A binder at this site has to satisfy two kinds of chemistry at once: a stretch of strand and loop rich in lysine and arginine, and a helix where hydrophobic side chains lie between acidic ones. The target is a DUF2188 domain-containing protein from Bacillaceae, and the binder is an antibody Fv. Every structure and binding outcome here comes from computation rather than experiment.

Target sequence: MERKVYEILYNDEKDHWELKRQGADKPTRTFDNKEDTYQYGRGLCDENRPSELIIHNMDGEVEDKSMYNGTS

Starting Fv: VH: QVQLQESGPGLVKPSQTLSLTCSFSGFSFDGDDPSIGWIRQPSGKGLEWLAHIEGDDMTRYNPSLKSRLTISKDTSKNQVSLKITSVTAADTAVYFCARTDTPEESFDSWGQGTLVTVSS VL: DIQMTQSTSSLSASVGDRVTITCRASQSVSNYLNWYQQKPGKAVKLLIYWANKLESGVPSRFSGSGSGTDYTLTISSLQQEDFATYFCQQDYSLVDTFGQGTKLEIK

A model of the two together, with the target as the first chain:
Amino acid sequence: MERKVYEILYNDEKDHWELKRQGADKPTRTFDNKEDTYQYGRGLCDENRPSELIIHNMDGEVEDKSMYNGTS
Amino acid sequence: QVQLQESGPGLVKPSQTLSLTCSFSGFSFDGDDPSIGWIRQPSGKGLEWLAHIEGDDMTRYNPSLKSRLTISKDTSKNQVSLKITSVTAADTAVYFCARTDTPEESFDSWGQGTLVTVSS
Amino acid sequence: DIQMTQSTSSLSASVGDRVTITCRASQSVSNYLNWYQQKPGKAVKLLIYWANKLESGVPSRFSGSGSGTDYTLTISSLQQEDFATYFCQQDYSLVDTFGQGTKLEIK
């Protein structure tokens, strides 16, 4: 089963945070703050194992990665 | 024109598995945009969200019902299916499928619904 | 789960009236709040998304307002075709939840 990879990114043009499937054109969800984006992304990834969540800071640098192993 | 149409068995006996199909047209169902969900409405009552599936097979389930639900897709037929196991009279409802278009998670297009009655 | 409460289950009004329908969430939904119209035998129709954005093709007499836990749908001048059931829905969390609906009837 292929591991699904999601990213949390800050969009400085729109001043919001995005949850986005790696390689997608459009975000899956957007939120005004990072914590809400993280909680949604964590829940989505946990429910859809195997998956990975890559968290970026406001400068676009990778700040953390979370692996969700197994199968859901 | 976006269109969705539900089909189901009409009548199901208690303890059996309910199978529903959503046939859609007018949009592509690939990747993470858009998604399709199932919502039900018992007679004279409100709406209850059941499940969602994206084109890349990411799924979400109502946690109160998750142990009995399976959502799946057949992209070659433009169909999404929902199965509900071990049905009781509480599962009698009109069942709707509906589309969301990301990043807006509102249900912007709905089918007309299909009635399923669970009766001995 | 985030509970959505519409305190009025039924509301009577006349053509031309200004009507408001309220929706309360058990916690803040940060404007991730949508409004729908349901008529018997018809597909459910999205009216308002993100608390106050009018869906394409929806008449401008419909508007949404509110924030946090308290949201309203307003019909500025009620028309014959607006007699229906209206419900709110939050999409803030992974678990979508709906209000139980407010039925708008002819007085």

Binder residues carry H: or L: for the heavy or light chain, and target residues have no prefix. Numbering is sequential along each chain. Each mutant is compared with the parent sequence, the best design up to that point.

## Mutant 1

H:Thr59→Val in CDR-H2 is paired with L:Ser93→Tyr in CDR-L3. The threonine hydrogen-bonds to Asn48 through both backbone and side chain, while the serine only grazes Tyr40. In the prediction, the pair appears to impair binding severely, and it is discarded.

Valine keeps only the backbone bond, and the tyrosine lies against Asp36 and hydrogen-bonds to it. The lost threonine hydroxyl or the added bulk could be responsible.

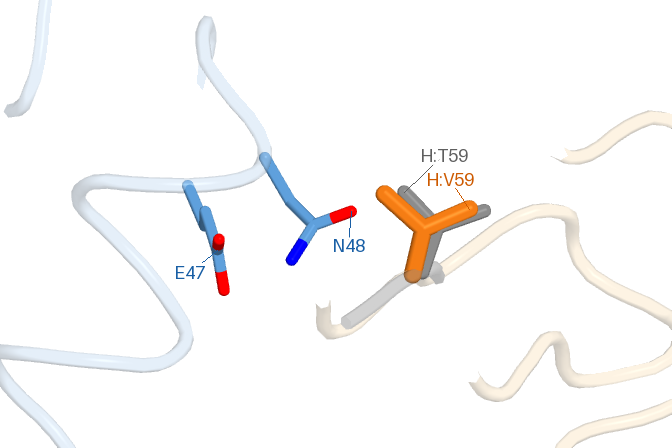
H:Thr59→Val beside Glu47 and Asn48, with the old side chain gray, the new one orange and target residues blue. Dashes in these pictures mark polar contacts in a single prediction; the text goes by what most predictions agree on, which may be fewer bonds.

## Mutant 2

H:Arg60→His changes a CDR-H2 residue that rests on Leu44 in the target helix. Binding is expected to decrease relative to the parent sequence, so arginine stays.

Histidine only brushes Tyr40, Leu44 and Glu47, and L:Tyr92 loses its contact with Phe31. The shorter side chain probably reaches the helix less well.

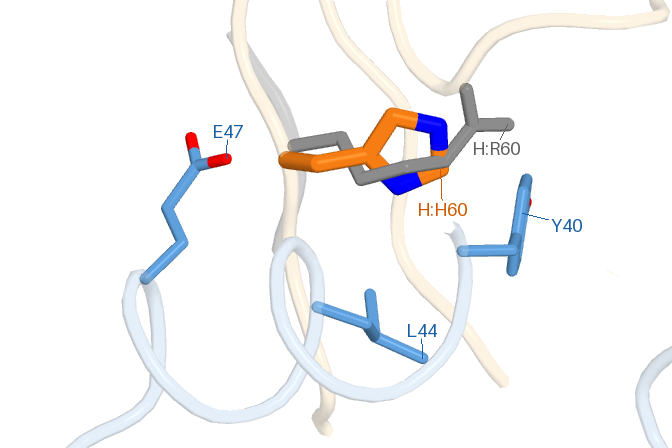
H:Arg60→His with Tyr40, Leu44 and Glu47.

## Mutant 3

H:Arg60→Met replaces the same arginine on Leu44 with a flexible, neutral side chain. The predicted verdict is an impaired binder, and the parent sequence stands.

Methionine contacts both Leu44 and Glu47, so reaching the helix seems insufficient. Both replacements give up a full positive charge near Glu47, which may matter even though no salt bridge from H:Arg60 is modelled.

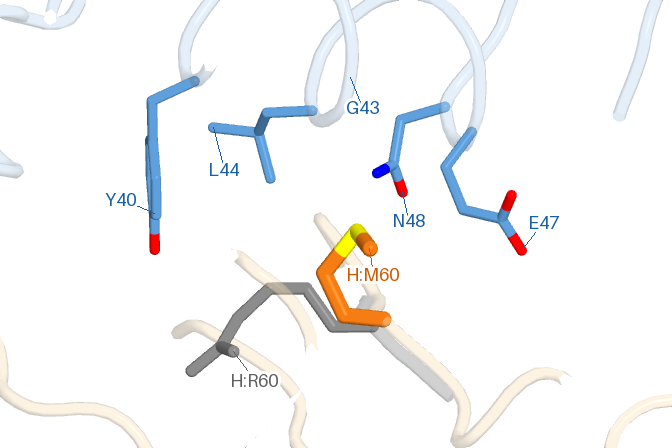
H:Arg60→Met with Tyr40, Gly43, Leu44, Glu47 and Asn48.

## Mutant 4

L:Asp91→Glu and L:Leu94→Ser both fall in CDR-L3. The aspartate's backbone hydrogen-bonds to Arg29, and the leucine covers Tyr40, Gly43 and Leu44. Together they appear to weaken predicted binding greatly, and neither is kept.

The complex cannot be modelled reliably, so the new contacts are unknown. A small polar serine would plausibly leave the hydrophobic patch uncovered, though the longer glutamate may also contribute.

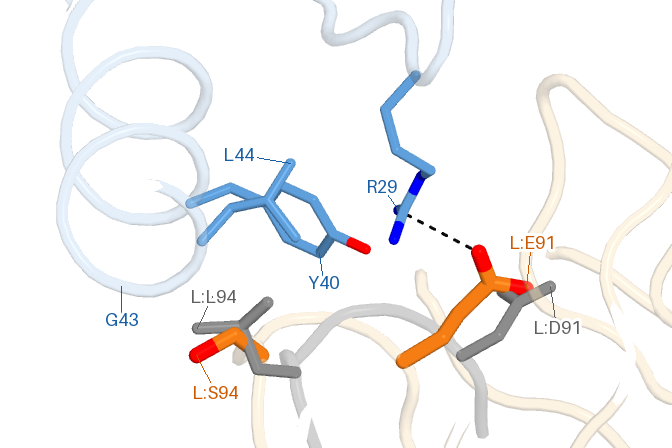
L:Leu94→Ser and L:Asp91→Glu with Arg29, Tyr40, Gly43 and Leu44.

## Mutant 5

H:Asp101→Gly in CDR-H3 accompanies L:Tyr32→Phe in CDR-L1. The aspartate hardly reaches Lys26, while the tyrosine sits against Phe31 and hydrogen-bonds to the Thr30 backbone. Binding is expected to stay level with the parent sequence, which is retained.

Glycine makes no lasting contact, and phenylalanine lies against Arg29 and Phe31. The bond to Thr30 looks dispensable, unless the other changes offset its loss.

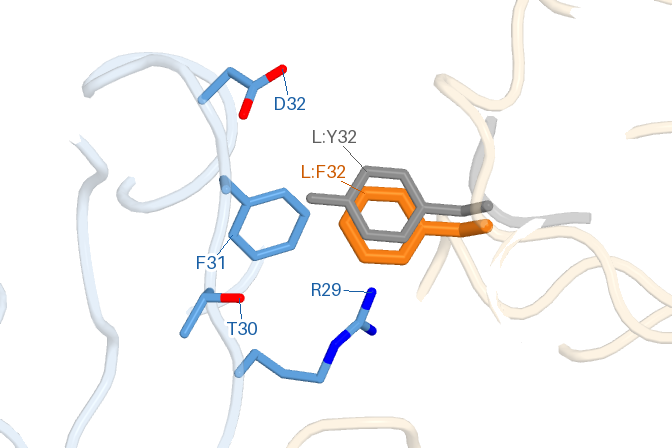
L:Tyr32→Phe with Arg29, Thr30, Phe31 and Asp32.

## Mutant 6

L:Tyr32→Val and L:Tyr92→Asn replace two rings that contact Phe31 and hydrogen-bond to the Thr30 backbone and Asp36, respectively. The computed verdict is a much poorer binder, and both substitutions are dropped.

No dependable binding geometry emerges. Removing both aromatic partners of Phe31 is a likely cause, but the share of each is unknown.

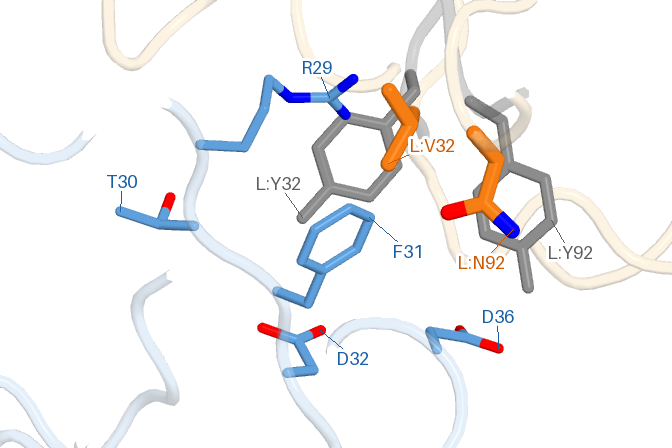
L:Tyr92→Asn and L:Tyr32→Val with Arg29, Thr30, Phe31 and Asp36.

## Mutant 7

H:Met58→Ile alters the CDR-H2 residue nestled among Lys4, Tyr6, Leu44 and Asn48, where strand meets helix. It appears to improve predicted binding, and this mutant becomes the parent sequence.

Isoleucine keeps all of those contacts except Leu44. In CDR-H3, H:Thr102 gains a hydrogen bond to the Pro27 backbone as H:Pro103 loses contact with that residue. A branched side chain has less flexibility to lose on burial than methionine, which may explain the gain.

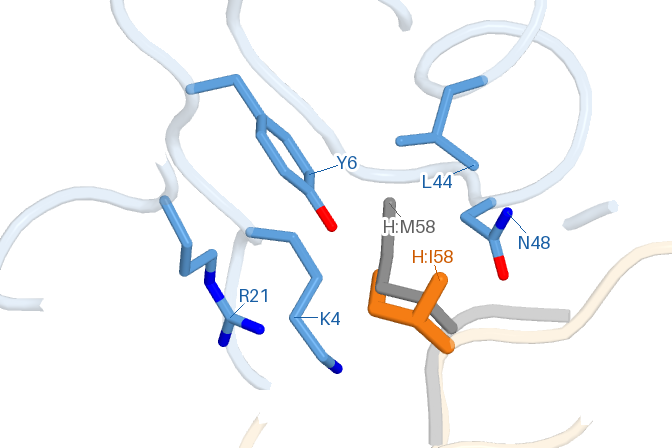
H:Met58→Ile with Lys4, Tyr6, Arg21, Leu44 and Asn48.

## Mutant 8

H:Asp56→Trp in CDR-H2 is combined with L:Tyr92→Val. The aspartate forms a salt bridge with Arg21, and the tyrosine touches Phe31 and hydrogen-bonds to Asp36. Binding is expected to fall below that of the parent sequence, so neither is carried forward.

Tryptophan leans on Arg21 and valine on Phe31 and Asp36, without the former polar bonds. H:Thr102 also loses its hold on Lys26, Pro27 and Thr28. These losses seem to outweigh gains elsewhere, including a salt bridge from L:Asp91 to Arg29.

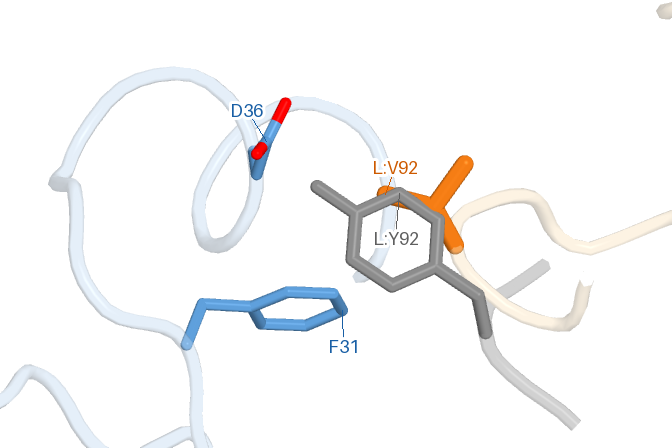
L:Tyr92→Val with Phe31 and Asp36.

## Mutant 9

H:Glu105→Pro in CDR-H3 comes with L:Tyr92→Phe. In the parent sequence the glutamate forms a salt bridge with Arg29, and the tyrosine meets Phe31 and bonds to Asp36. The predicted verdict is an improved binder, and both substitutions join the parent sequence.

Proline rests against Arg29, phenylalanine contacts Phe31 and Asp36, and H:Ile58 and H:Pro103 now reach Leu44 and Pro27, respectively. Better nonpolar packing may more than repay the lost polar bonds, but neither substitution can be credited alone.

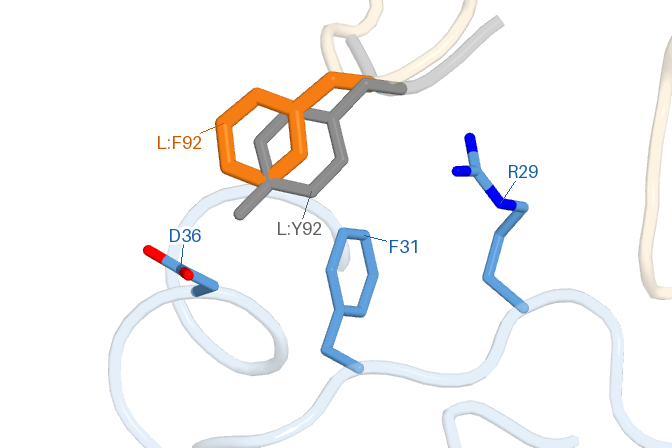
L:Tyr92→Phe with Arg29, Phe31 and Asp36.

## Mutant 10

H:Ile58→Leu moves the branch point of the side chain touching Lys4, Tyr6, Leu44 and Asn48. It appears to have essentially no effect on modelled binding, and isoleucine stays.

Leucine loses Lys4 but keeps the other three, while several hydrogen bonds shift elsewhere. This pocket seems to accept either branched isomer.

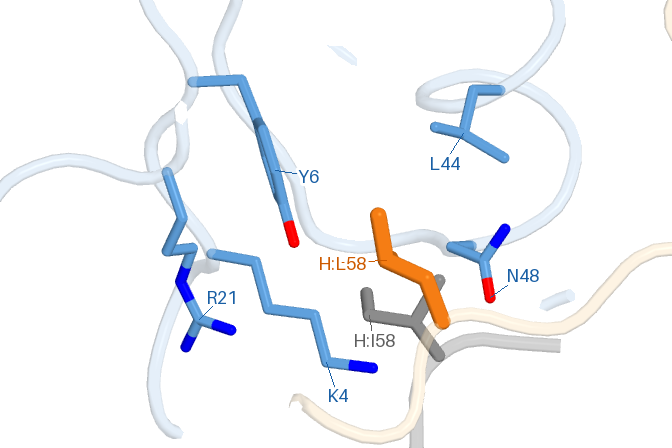
H:Ile58→Leu with Lys4, Tyr6, Arg21, Leu44 and Asn48.

## Mutant 11

L:Asp91→Glu and L:Phe92→Asp change neighbours in CDR-L3. The original aspartate bonds to Arg29 through its backbone, and the phenylalanine lies on Phe31 and Asp36. Binding is expected to drop sharply, and the parent sequence is unchanged.

The Fv cannot be placed on the target with any certainty. Aspartate at L:92 would remove a ring from Phe31 and could repel Asp36. However, L:Asp91→Glu is shared with mutant 4 and may be harmful in itself.

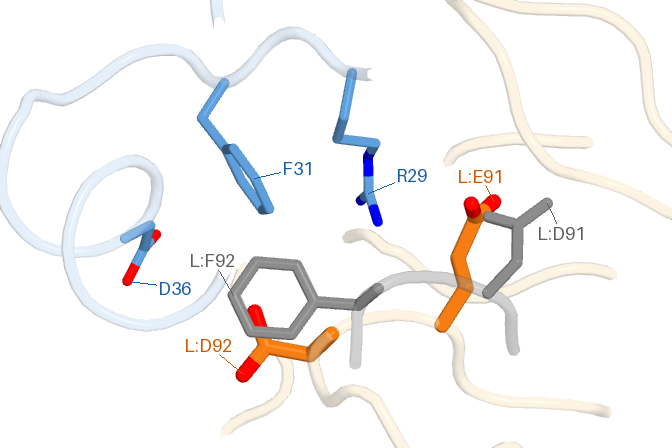
L:Phe92→Asp and L:Asp91→Glu with Arg29, Phe31 and Asp36.

## Mutant 12

H:Pro105→Ile replaces the CDR-H3 proline that rests on Arg29. The computed verdict is an equivalent binder, so proline is kept.

Isoleucine has no persistent contact with the target, while H:Asp101 gains a salt bridge to Lys26. Either the proline's contact contributes little or the new bridge compensates for it.

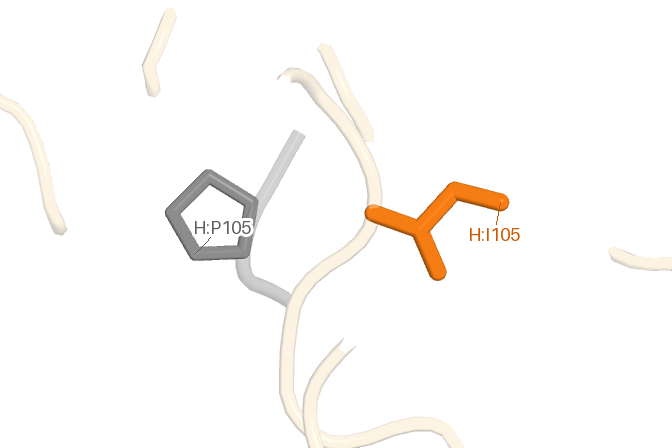
H:Pro105→Ile, with the old binder laid onto the new pose and no target residue close enough to draw.

## Mutant 13

L:Tyr32→His changes the CDR-L1 ring that touches Phe31 and bonds to the Thr30 backbone. It appears to strengthen predicted binding and is adopted into the parent sequence.

Histidine stays against Phe31 and hydrogen-bonds to Arg29, which also gains a salt bridge from L:Asp91. H:Thr59 loses its side-chain bond to Asn48, and H:Pro103 its contact with Arg29. The smaller polar ring may allow a better network around the arginine while still covering Phe31.

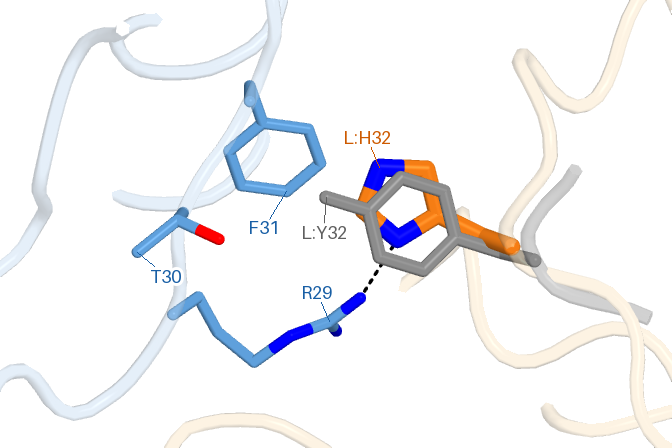
L:Tyr32→His with Arg29, Thr30 and Phe31.

## Mutant 14

L:Leu94→Ile reshapes the CDR-L3 side chain lying over Tyr40, Gly43 and Leu44. Binding is expected to remain about level with the parent sequence, and leucine stays.

Isoleucine keeps Tyr40 and Gly43 but loses Leu44, while H:Pro103 regains Arg29. A similarly sized hydrophobic residue seems adequate for this patch.

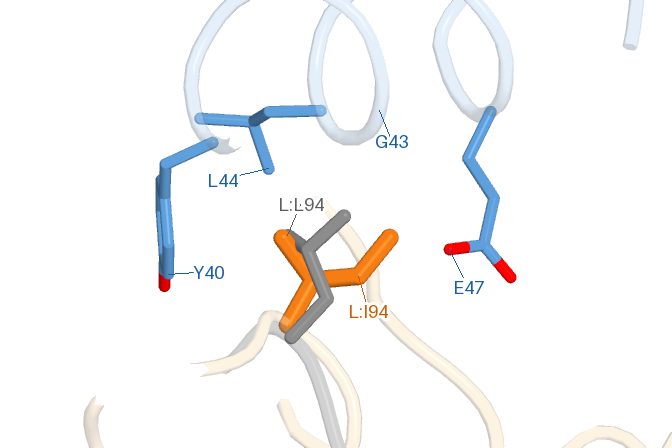
L:Leu94→Ile with Tyr40, Gly43, Leu44 and Glu47.

## Mutant 15

H:Asp32→Gln alters a CDR-H1 residue that only skims Arg21, Ala24, Lys26 and Thr28. The predicted verdict is a comparable binder, and the substitution is not kept.

Glutamine hydrogen-bonds to Thr28 and the Lys26 backbone. These bonds may merely replace ones to water, giving little net benefit.

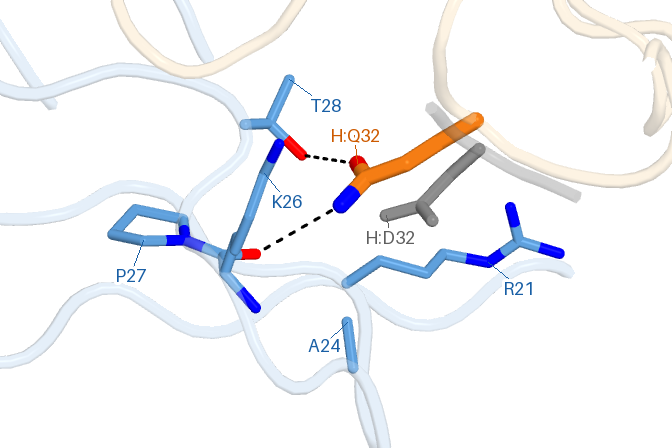
H:Asp32→Gln with Arg21, Ala24, Lys26, Pro27 and Thr28.

## The final design

The best design is mutant 13, which carries H:Met58→Ile, H:Glu105→Pro, L:Tyr92→Phe and L:Tyr32→His. It is predicted to bind far better than the starting Fv, and its interface is modelled with confidence.

Final Fv: VH: QVQLQESGPGLVKPSQTLSLTCSFSGFSFDGDDPSIGWIRQPSGKGLEWLAHIEGDDITRYNPSLKSRLTISKDTSKNQVSLKITSVTAADTAVYFCARTDTPEPSFDSWGQGTLVTVSS VL: DIQMTQSTSSLSASVGDRVTITCRASQSVSNHLNWYQQKPGKAVKLLIYWANKLESGVPSRFSGSGSGTDYTLTISSLQQEDFATYFCQQDFSLVDTFGQGTKLEIK

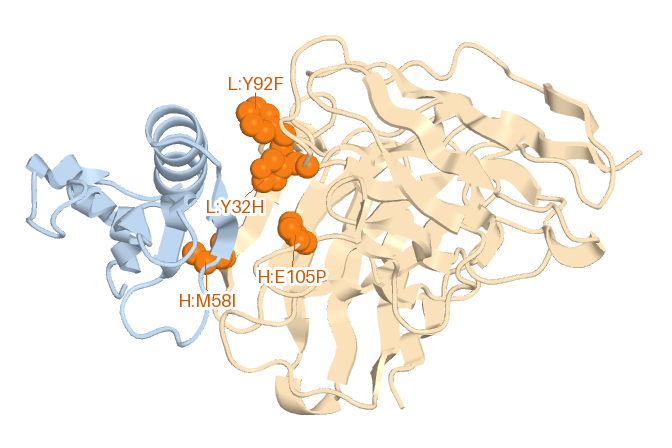
The whole final complex, with the target pale blue, the binder pale orange and the side chains that differ from the start as orange spheres.

## What this target wants

Along the helix and the neighbouring strand, the predictions favor branched hydrophobic side chains: isoleucine or leucine at H:58 against Tyr6, Leu44 and Asn48, and either one at L:94 over Tyr40 and Gly43. At H:60, beside Leu44, they prefer arginine to histidine or methionine.

Around Phe31 they favor two rings. Histidine does best at L:32, where it joins L:Asp91 in engaging Arg29. Phenylalanine at L:92 is favored together with proline at H:105, where isoleucine serves about as well.

The final model also holds salt bridges from H:Asp33 to Lys26, H:Asp56 to Arg21 and H:Lys66 to Glu47, with H:Thr102 gripping Lys26 through Thr28. None of these binder residues is tested alone.

The predictions argue against stripping both rings from Phe31, placing an acid at L:92 or serine at L:94, lengthening L:Asp91, and combining H:Val59 with L:Tyr93 or H:Trp56 with L:Val92. All of these warnings rest on paired substitutions. Extra hydrogen bonds, as at H:32, do not by themselves ensure better predicted binding.